# Editing a nanobody against an O-methyltransferase dimerisation domain protein

The starting design is a nanobody that sits with all three CDR loops against helices and loops of its target, a plant O-methyltransferase dimerisation domain-containing protein from Actinomycetes.

Target sequence, possibly a single domain: MSTATQTMEQHEIIWTLTNHVVVSRSVHVVAEFGVADHIDDEVVSVKQLASACAANPDALDRVLHLLAAHGIFERHADGYRHTEASRLLCTEHPRSMVPSPA

Starting nanobody: QVQLVESVGGLVQPGDSLRLSCAASGPKRRVRYMAWFRQVPGKEREFVSHINRRGRANYADSVEGRFTISRDSAKRTVYLQMNTLAPEDTAAYYCAAARSLYRDLEEPEAYDSWGQGTLVTVSS

This is the structural model for those sequences.
């Protein structure tokens, strides 16, 4: 039995579980702050999104960057725009996955 | 198409509080952001505060901690609670609304609907 093979499989399991927690938390942050609702059909800068959401711009950028790696938002040099997946986080979307604002 | 109607302002003493309101009418989708600006005669309009539909707000440094913006979605009304008023807060206060995030919300140019303004005077 290869020790390297077993180590890689166990490491991969732990890494996968850790990544799921971080990605899930990132989706919750976006939903809580309503970030998706501030993006229409164009790229919006992190500075403008952070201001509109009253969120920390560096923290917001890290969240959006991670989500973009999973196809939730599309990263550009000057900000972010929607993907098909991130539109499901808009409260006005017919199949929205977030609750309406109070 | 969006119309904004501000409450009556007032004349108050330093240290007093005053609450302004602004009721919006017209298409709901055109109002994603609401804001308060103020203008002292001879100066440009100054950002005071803005609020989004989820109730999250930002403030100018000069009013943070003293002023609070809030909204009542059922009444389509935004409020500005002004505490610890000082003579420097004397100004015409304007309610504003915007749909899009193409400009910084601290800039007057971001807003396409404006109230007529209401005067707040804090005696010196």
């Amino acid at each position: 039995m290869s020790t390297a093979t077993q180590t890689m499989e166990q490491h991969e399991i732990i890494w996968t579980l850790t990544n799921h927690v971080v990605v899930s938390r990132s989706v919750h942050v976006v939903a809580e702050f309503g970030v998706a609702d501030h993006i229409d059909d164009e790229v919006v800068s992190v500075k403008q999104l952070a201001s509109a959401c009253a969120a920390n711009p560096d923290a917001l950028d890290r969240v959006l960057h991670l989500l973009a790696a999973h196809g939730i938002f599309e990263r550009h040099a000057d900000g972010y725009r929607h993907t098909e997946a991130s539109r499901l986080l808009c409260t006005e979307h017919p199949r929205s996955m977030v609750p309406s604002p109070a | 198409q969006v119309q904004l109607v501000e409450s009556v302002g007032g004349l108050v003493q330093p240290g007093d509080s005053l609450r302004l309101s602004c009721a919006a009418s017209g298409p709901k989708r055109r109002v994603r952001y609401m804001a308060w600006f103020r203008q002292v005669p001879g100066k440009e309009r100054e950002f005071v505060s803005h609020i989004n539909r989820r109730g999250r707000a930002n403030y100018a440094d000069s009013v943070e901690g003293r002023f609070t913006i809030s909204r009542d979605s059922a009444k389509r009304t935004v409020y500005l609670q002004m505490n610890t008023l000082a003579p420097e807060d004397t100004a015409a206060y304007y309610c504003a609304a915007a749909r899009s995030l193409y400009r910084d919300l601290e800039e007057p140019e971001a807003y396409d609907s404006w109230g007529q303004g209401t005067l707040v005077t804090v005696s010196s």

Numbering is sequential along each chain, with no antibody scheme. CDR1 reaches target H38 and D40, CDR2 spreads over target E32 to G34 and S51 to A54, and CDR3 lays leucines around target A52. Every structure and effect on binding here is a computed guess, presumably a reasonable one, and none is measured. Each design is compared with the incumbent, the best so far.

## Design 1: Y33H

Binder Y33 in CDR1 rests against target H38 and hydrogen-bonds to it. Can histidine, a smaller polar ring, do the job?

Prediction: The design scores below the incumbent. Its placement is uncertain, so contacts cannot explain the drop.

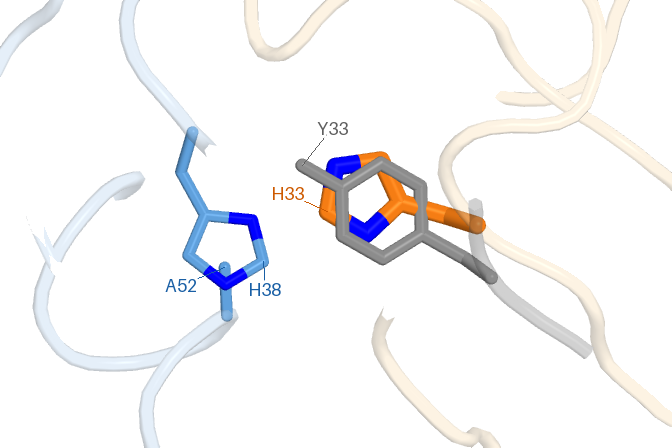
Y33H beside target H38 and A52, with the old side chain gray, the new one orange and target residues blue. The close-ups each come from a single predicted structure, whose polar contacts are dashed; the discussion ignores those that don't recur across predictions.

## Design 2: R32K

Binder R32 in CDR1 forms a salt bridge with target D40. Is lysine's positive charge an equivalent?

Prediction: The calculation disfavors the edit and gives no reliable pose. Arginine's longer reach may matter in this setting.

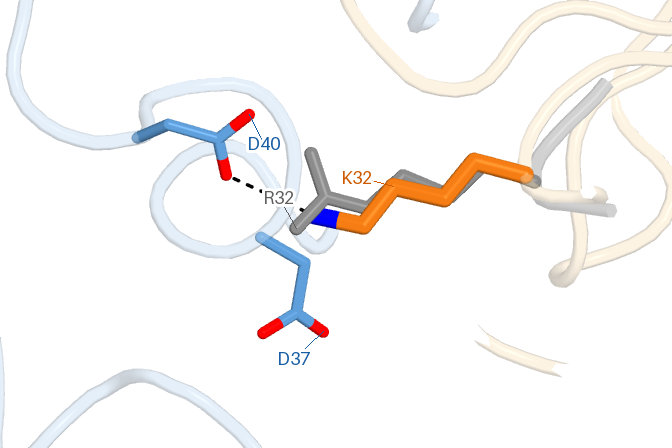
R32K with target D37 and D40.

## Design 3: S100R

Binder S100 in CDR3 only grazes target D40. What does a long, positive side chain do here?

Prediction: S100R scores above the incumbent and is carried forward. R100 lies against target D40 and forms a salt bridge with it, while binder R30 gains one with target E92. These charge pairs probably outweigh what binder L101 loses: contact with target V44 and L49, and a backbone hydrogen bond to target Q48.

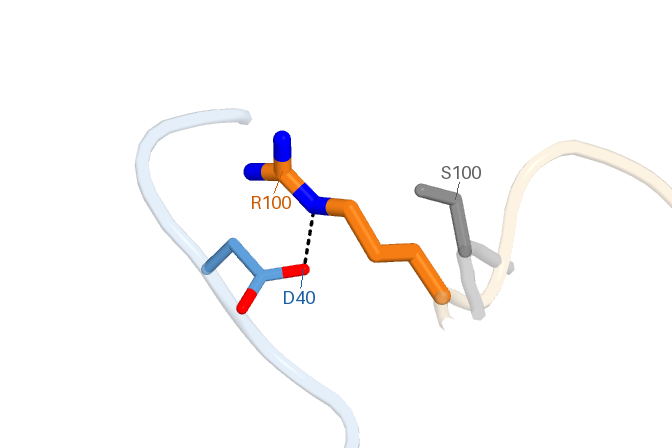
S100R with target D40.

## Design 4: L101P

Binder L101 in CDR3 now sits against target Q48 and A52, both helical residues. Can proline fill that place?

Prediction: This design scores far below the incumbent, with no dependable placement. Proline is shorter and restricts the backbone, either of which could spoil the fit.

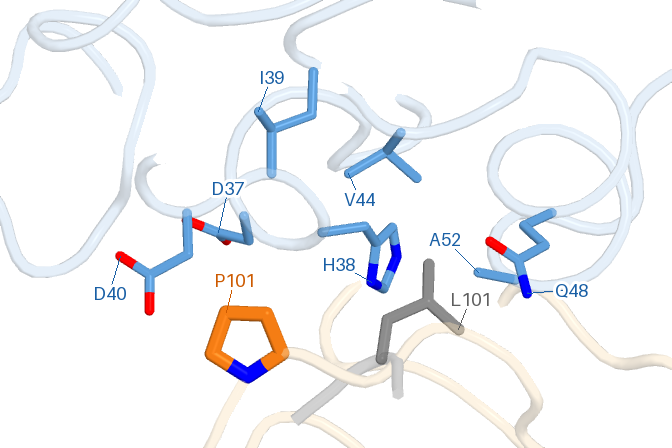
L101P among target residues including H38, V44, Q48 and A52.

## Design 5: R32K

Binder R32 now shares target D40 with binder R100. How does lysine fare with that second charge nearby?

Prediction: It again scores below the incumbent, and its pose is unresolved. R100 apparently does not compensate for the change.

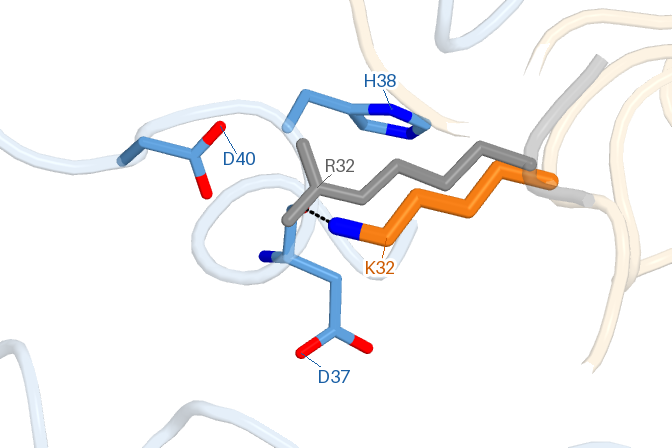
R32K with target D37, H38 and D40.

## Design 6: L105I

Binder L105 in CDR3 covers target A52. Does it matter if isoleucine moves the branch closer to the backbone?

Prediction: The edit is strongly disfavored, and no trustworthy complex emerges. Since size and hydrophobicity hardly change, shape is the likely cause.

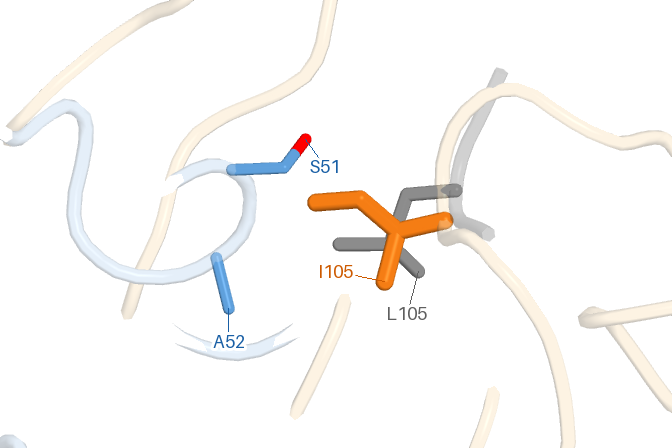
L105I with target S51 and A52.

## Design 7: Y33R, H50F, A57S and L101S

Binder Y33 contacts target H38 and A52, and binder L101 meets target Q48 and A52. In CDR2, H50 hydrogen-bonds to target S51 and A57 brushes target A54. What follows when all four change?

Prediction: The combination falls far below the incumbent and cannot be placed reliably. Losing leucine's nonpolar bulk may contribute, but no edit is isolated.

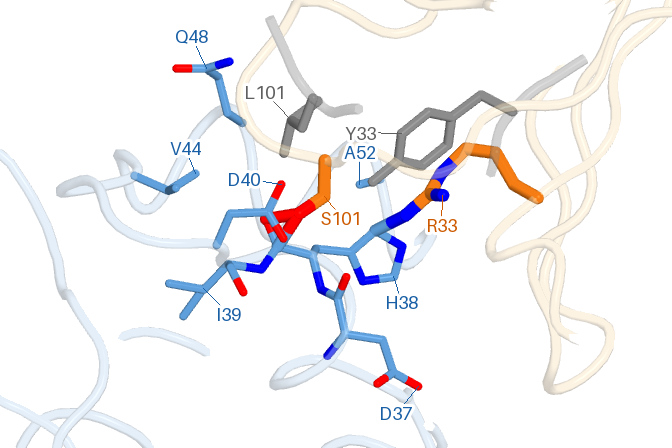
L101S and Y33R near target H38, D40, Q48 and A52.

## Design 8: Y33G, H50Y, L101D and D104Y

Binder Y33, H50 and L101 have those same partners, and D104 in CDR3 forms a salt bridge with target K47. How does redistributing rings and charge play out?

Prediction: The calculation disfavors this design. Binder G33 has no lasting contact, while Y50 meets target A52 and Y104 meets target Q48. Elsewhere, hydrogen bonds form to the backbone of target D37 and F33, but the salt bridge to target E92 disappears. Binder D101 lies near target D40, so repulsion is one plausible cost.

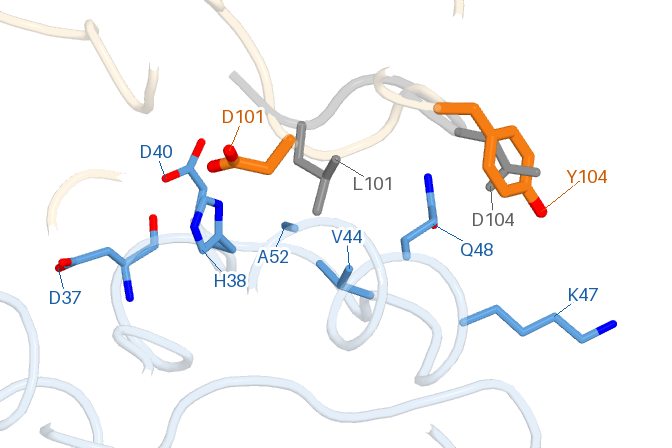
L101D and D104Y near target D40, K47, Q48 and A52.

## Design 9: Y33T, N58F, L101S and E106Y

Binder Y33 and L101 both touch target A52. Binder N58 in CDR2 and E106 in CDR3 hydrogen-bond to target S51, and N58 also touches target A54. What if the first pair shrinks and the second turns aromatic?

Prediction: The result is far below the incumbent, with an uncertain pose. It shares L101S with design 7, which suggests a cost without proving one.

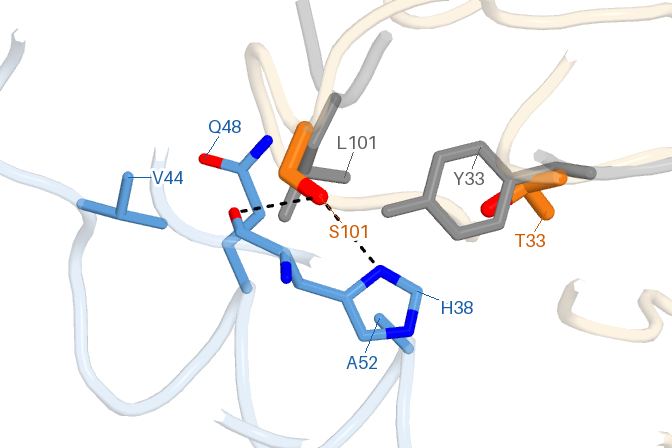
L101S and Y33T with target H38, V44, Q48 and A52.

## Design 10: R54M

Binder R54 in CDR2 lies against target G34 and P101, pairs with target D37 and hydrogen-bonds to target T91. Can uncharged methionine stand in?

Prediction: The two score about level, and the incumbent stays. M54 gives up the polar contacts and rests on target F33 and P101, so nonpolar contact may offset the loss.

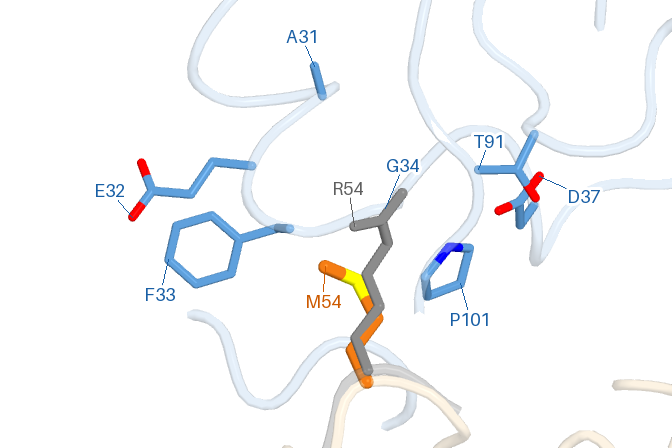
R54M among target residues including F33, G34, D37, T91 and P101.

## Design 11: L101H

Binder L101 leans on target Q48 and A52. Would a polar ring suit that surface?

Prediction: Histidine is heavily disfavored and leaves the placement in doubt. Together with the proline, serine and aspartate designs, this suggests a need for leucine's nonpolar shape.

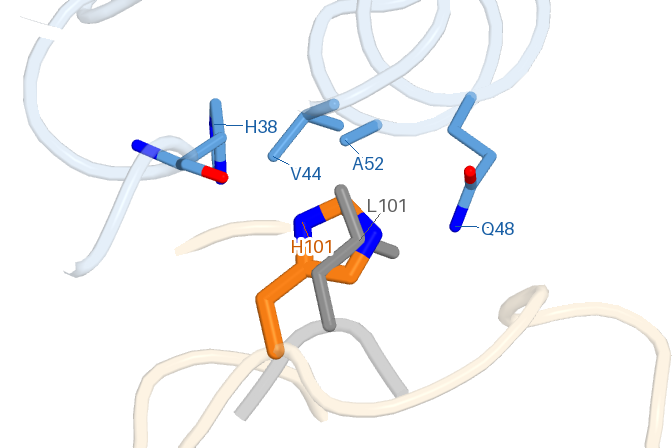
L101H with target H38, V44, Q48 and A52.

## Design 12: R32W

Binder R32 pairs with target D40. What happens when a large aromatic group replaces the charge?

Prediction: Tryptophan scores far below the incumbent, without a credible pose. It cannot form the salt bridge, and its bulk may add to the cost.

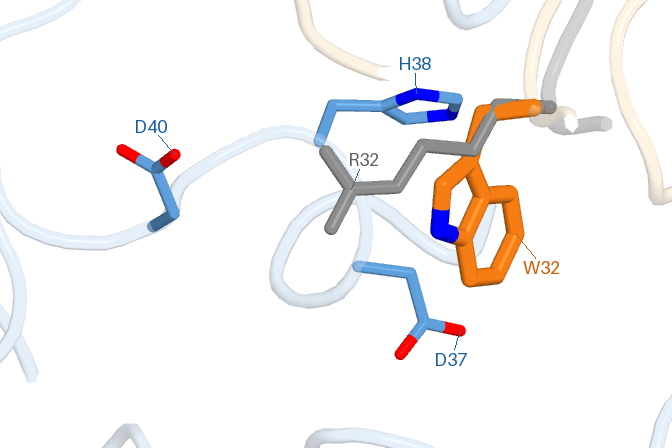
R32W with target D37, H38 and D40.

## Design 13: R103G

Binder R103 in CDR3 makes only glancing contact with target Q48. Does removing its side chain matter?

Prediction: The calculation favors R103G, which joins S100R in the incumbent. G103 still only skims target Q48. Binder R32 gains a hydrogen bond to the backbone of target D37, while binder D104 loses its salt bridge with target K47. Glycine may let the loop settle differently, though its own contacts do not explain the gain.

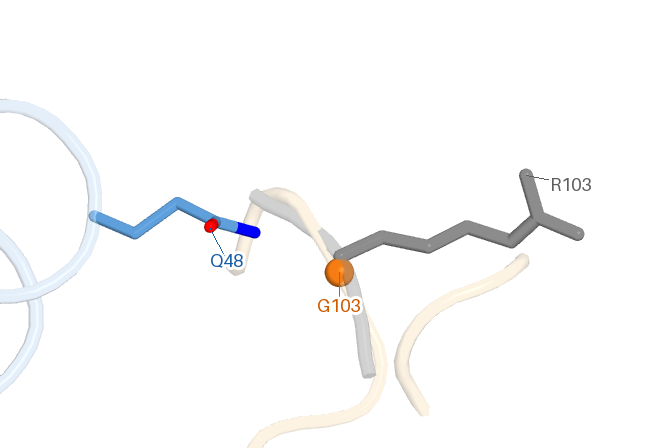
R103G with target Q48.

## Design 14: R32K

Binder R32 now holds both the backbone of target D37 and the charge of target D40. Can lysine manage both?

Prediction: Here it scores far below the incumbent. K32 keeps the backbone hydrogen bond but loses the salt bridge, and binder R100 no longer lies snugly against target D40. A looser hold on that aspartate probably explains the drop.

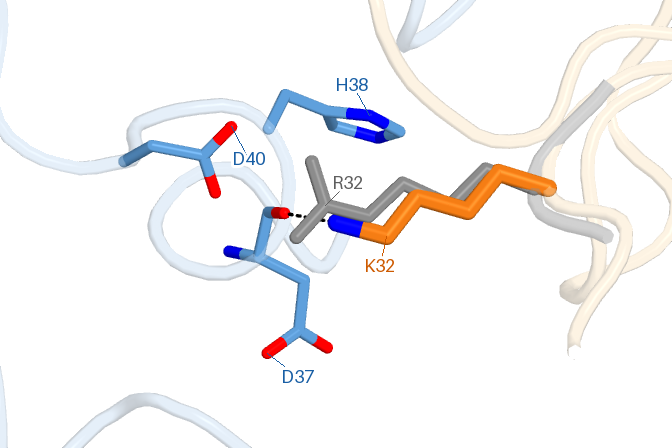
R32K beside target D37, H38 and D40.

## Design 15: R56Q

Binder R56 in CDR2 forms a salt bridge with target E32 and lies along target F33 and C53. What does neutral glutamine change?

Prediction: The design roughly ties with the incumbent and is not kept. Q56 retains only the contact with target C53, so the salt bridge seems to add little.

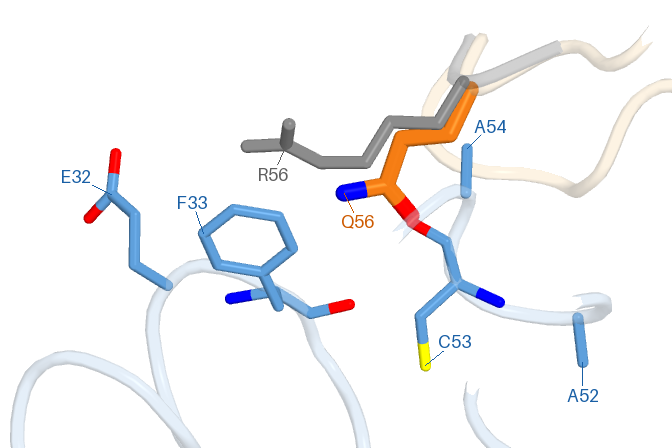
R56Q near target E32, F33 and C53.

## Design 16: R32K, Y33L, R53P and R99T

Binder R32 holds target D37 and D40, and binder Y33 contacts target H38 and A52. R53 in CDR2 scarcely reaches target P101, and R99 in CDR3 has no consistent target partner. How do these edits fare together?

Prediction: The design scores above the incumbent, and all four edits are carried forward. Binder K32 keeps both the hydrogen bond to target D37 and the salt bridge with target D40. L33 rests on target A52, P53 brushes target H38 and P101, and T99 still lacks a partner.

Binder N52 gains hydrogen bonds to target H38 and the backbone of target F33, and binder R54 meets target E32. Meanwhile binder H50 loses its hydrogen bond to target S51, and R100 lets go of target D40. The loops may have shifted so that lysine reaches the aspartate, but no single edit can take the credit.

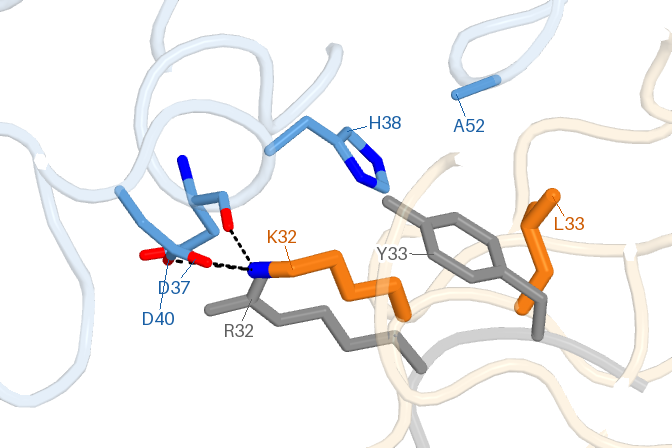
R32K and Y33L with target D37, H38, D40 and A52.

## Design 17: R30V, L33W, P53S and G103S

Binder R30 in CDR1 now pairs with target D37 and touches target E92. Binder L33 covers target A52, P53 skims target H38 and P101, and the G103 backbone hydrogen-bonds to target Q48. What comes of replacing all four?

Prediction: The calculation strongly disfavors the set and finds no convincing placement. Lost charge, crowding by tryptophan or altered loop shape could each contribute.

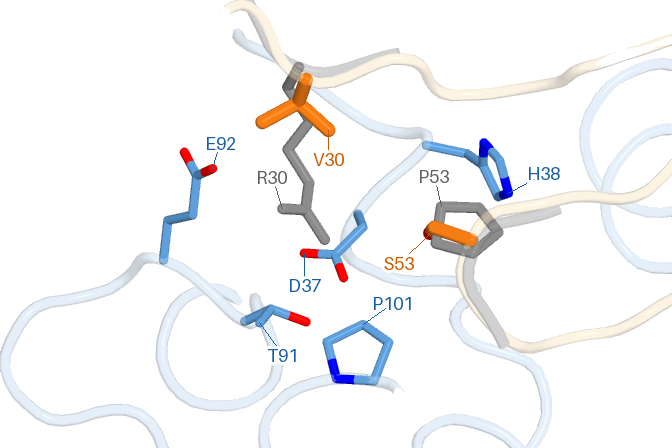
R30V and P53S laid onto the incumbent's pose, with target D37, H38, T91, E92 and P101.

## What the target wants from a binder

Design 16 is the overall best, carrying R32K, Y33L, R53P, R99T, S100R and R103G. It scores far above the start, and its predicted interface is moderately confident.

Final sequence: QVQLVESVGGLVQPGDSLRLSCAASGPKRRVKLMAWFRQVPGKEREFVSHINPRGRANYADSVEGRFTISRDSAKRTVYLQMNTLAPEDTAAYYCAAATRLYGDLEEPEAYDSWGQGTLVTVSS

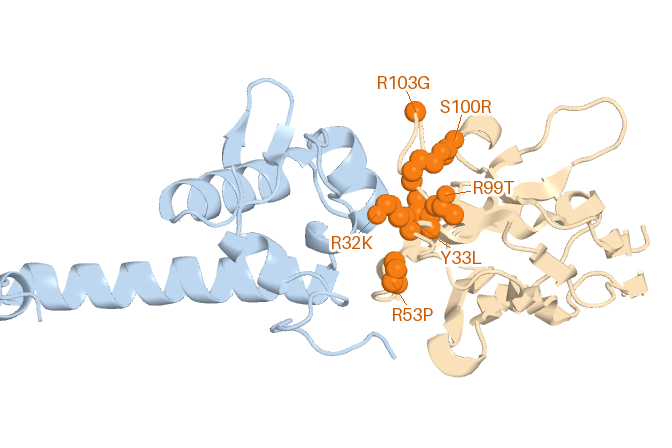
The final complex, with the target pale blue, the binder pale orange and side chains that differ from the start as orange spheres.

The predictions favor positive side chains facing target D37 and D40, supplied by binder R30 and K32. Charge alone seems insufficient at position 32: lysine is disfavored whenever it is the only edit, yet belongs to a favored combination in which the salt bridge survives.

Around target A52, they favor leucines at binder positions 101 and 105, with leucine also accepted at 33 in combination. Binder N52 and N58 supply hydrogen bonds to the target backbone, as does framework S73, though none is tested alone. Glycine is preferred to arginine at binder position 103, while 54 and 56 each tolerate a long neutral side chain.

The clearest things to avoid, by these predictions, are proline or histidine at binder position 101, isoleucine at 105 and tryptophan at 32. Negative charge near target D40 is also suspect, although that evidence comes from a combined edit.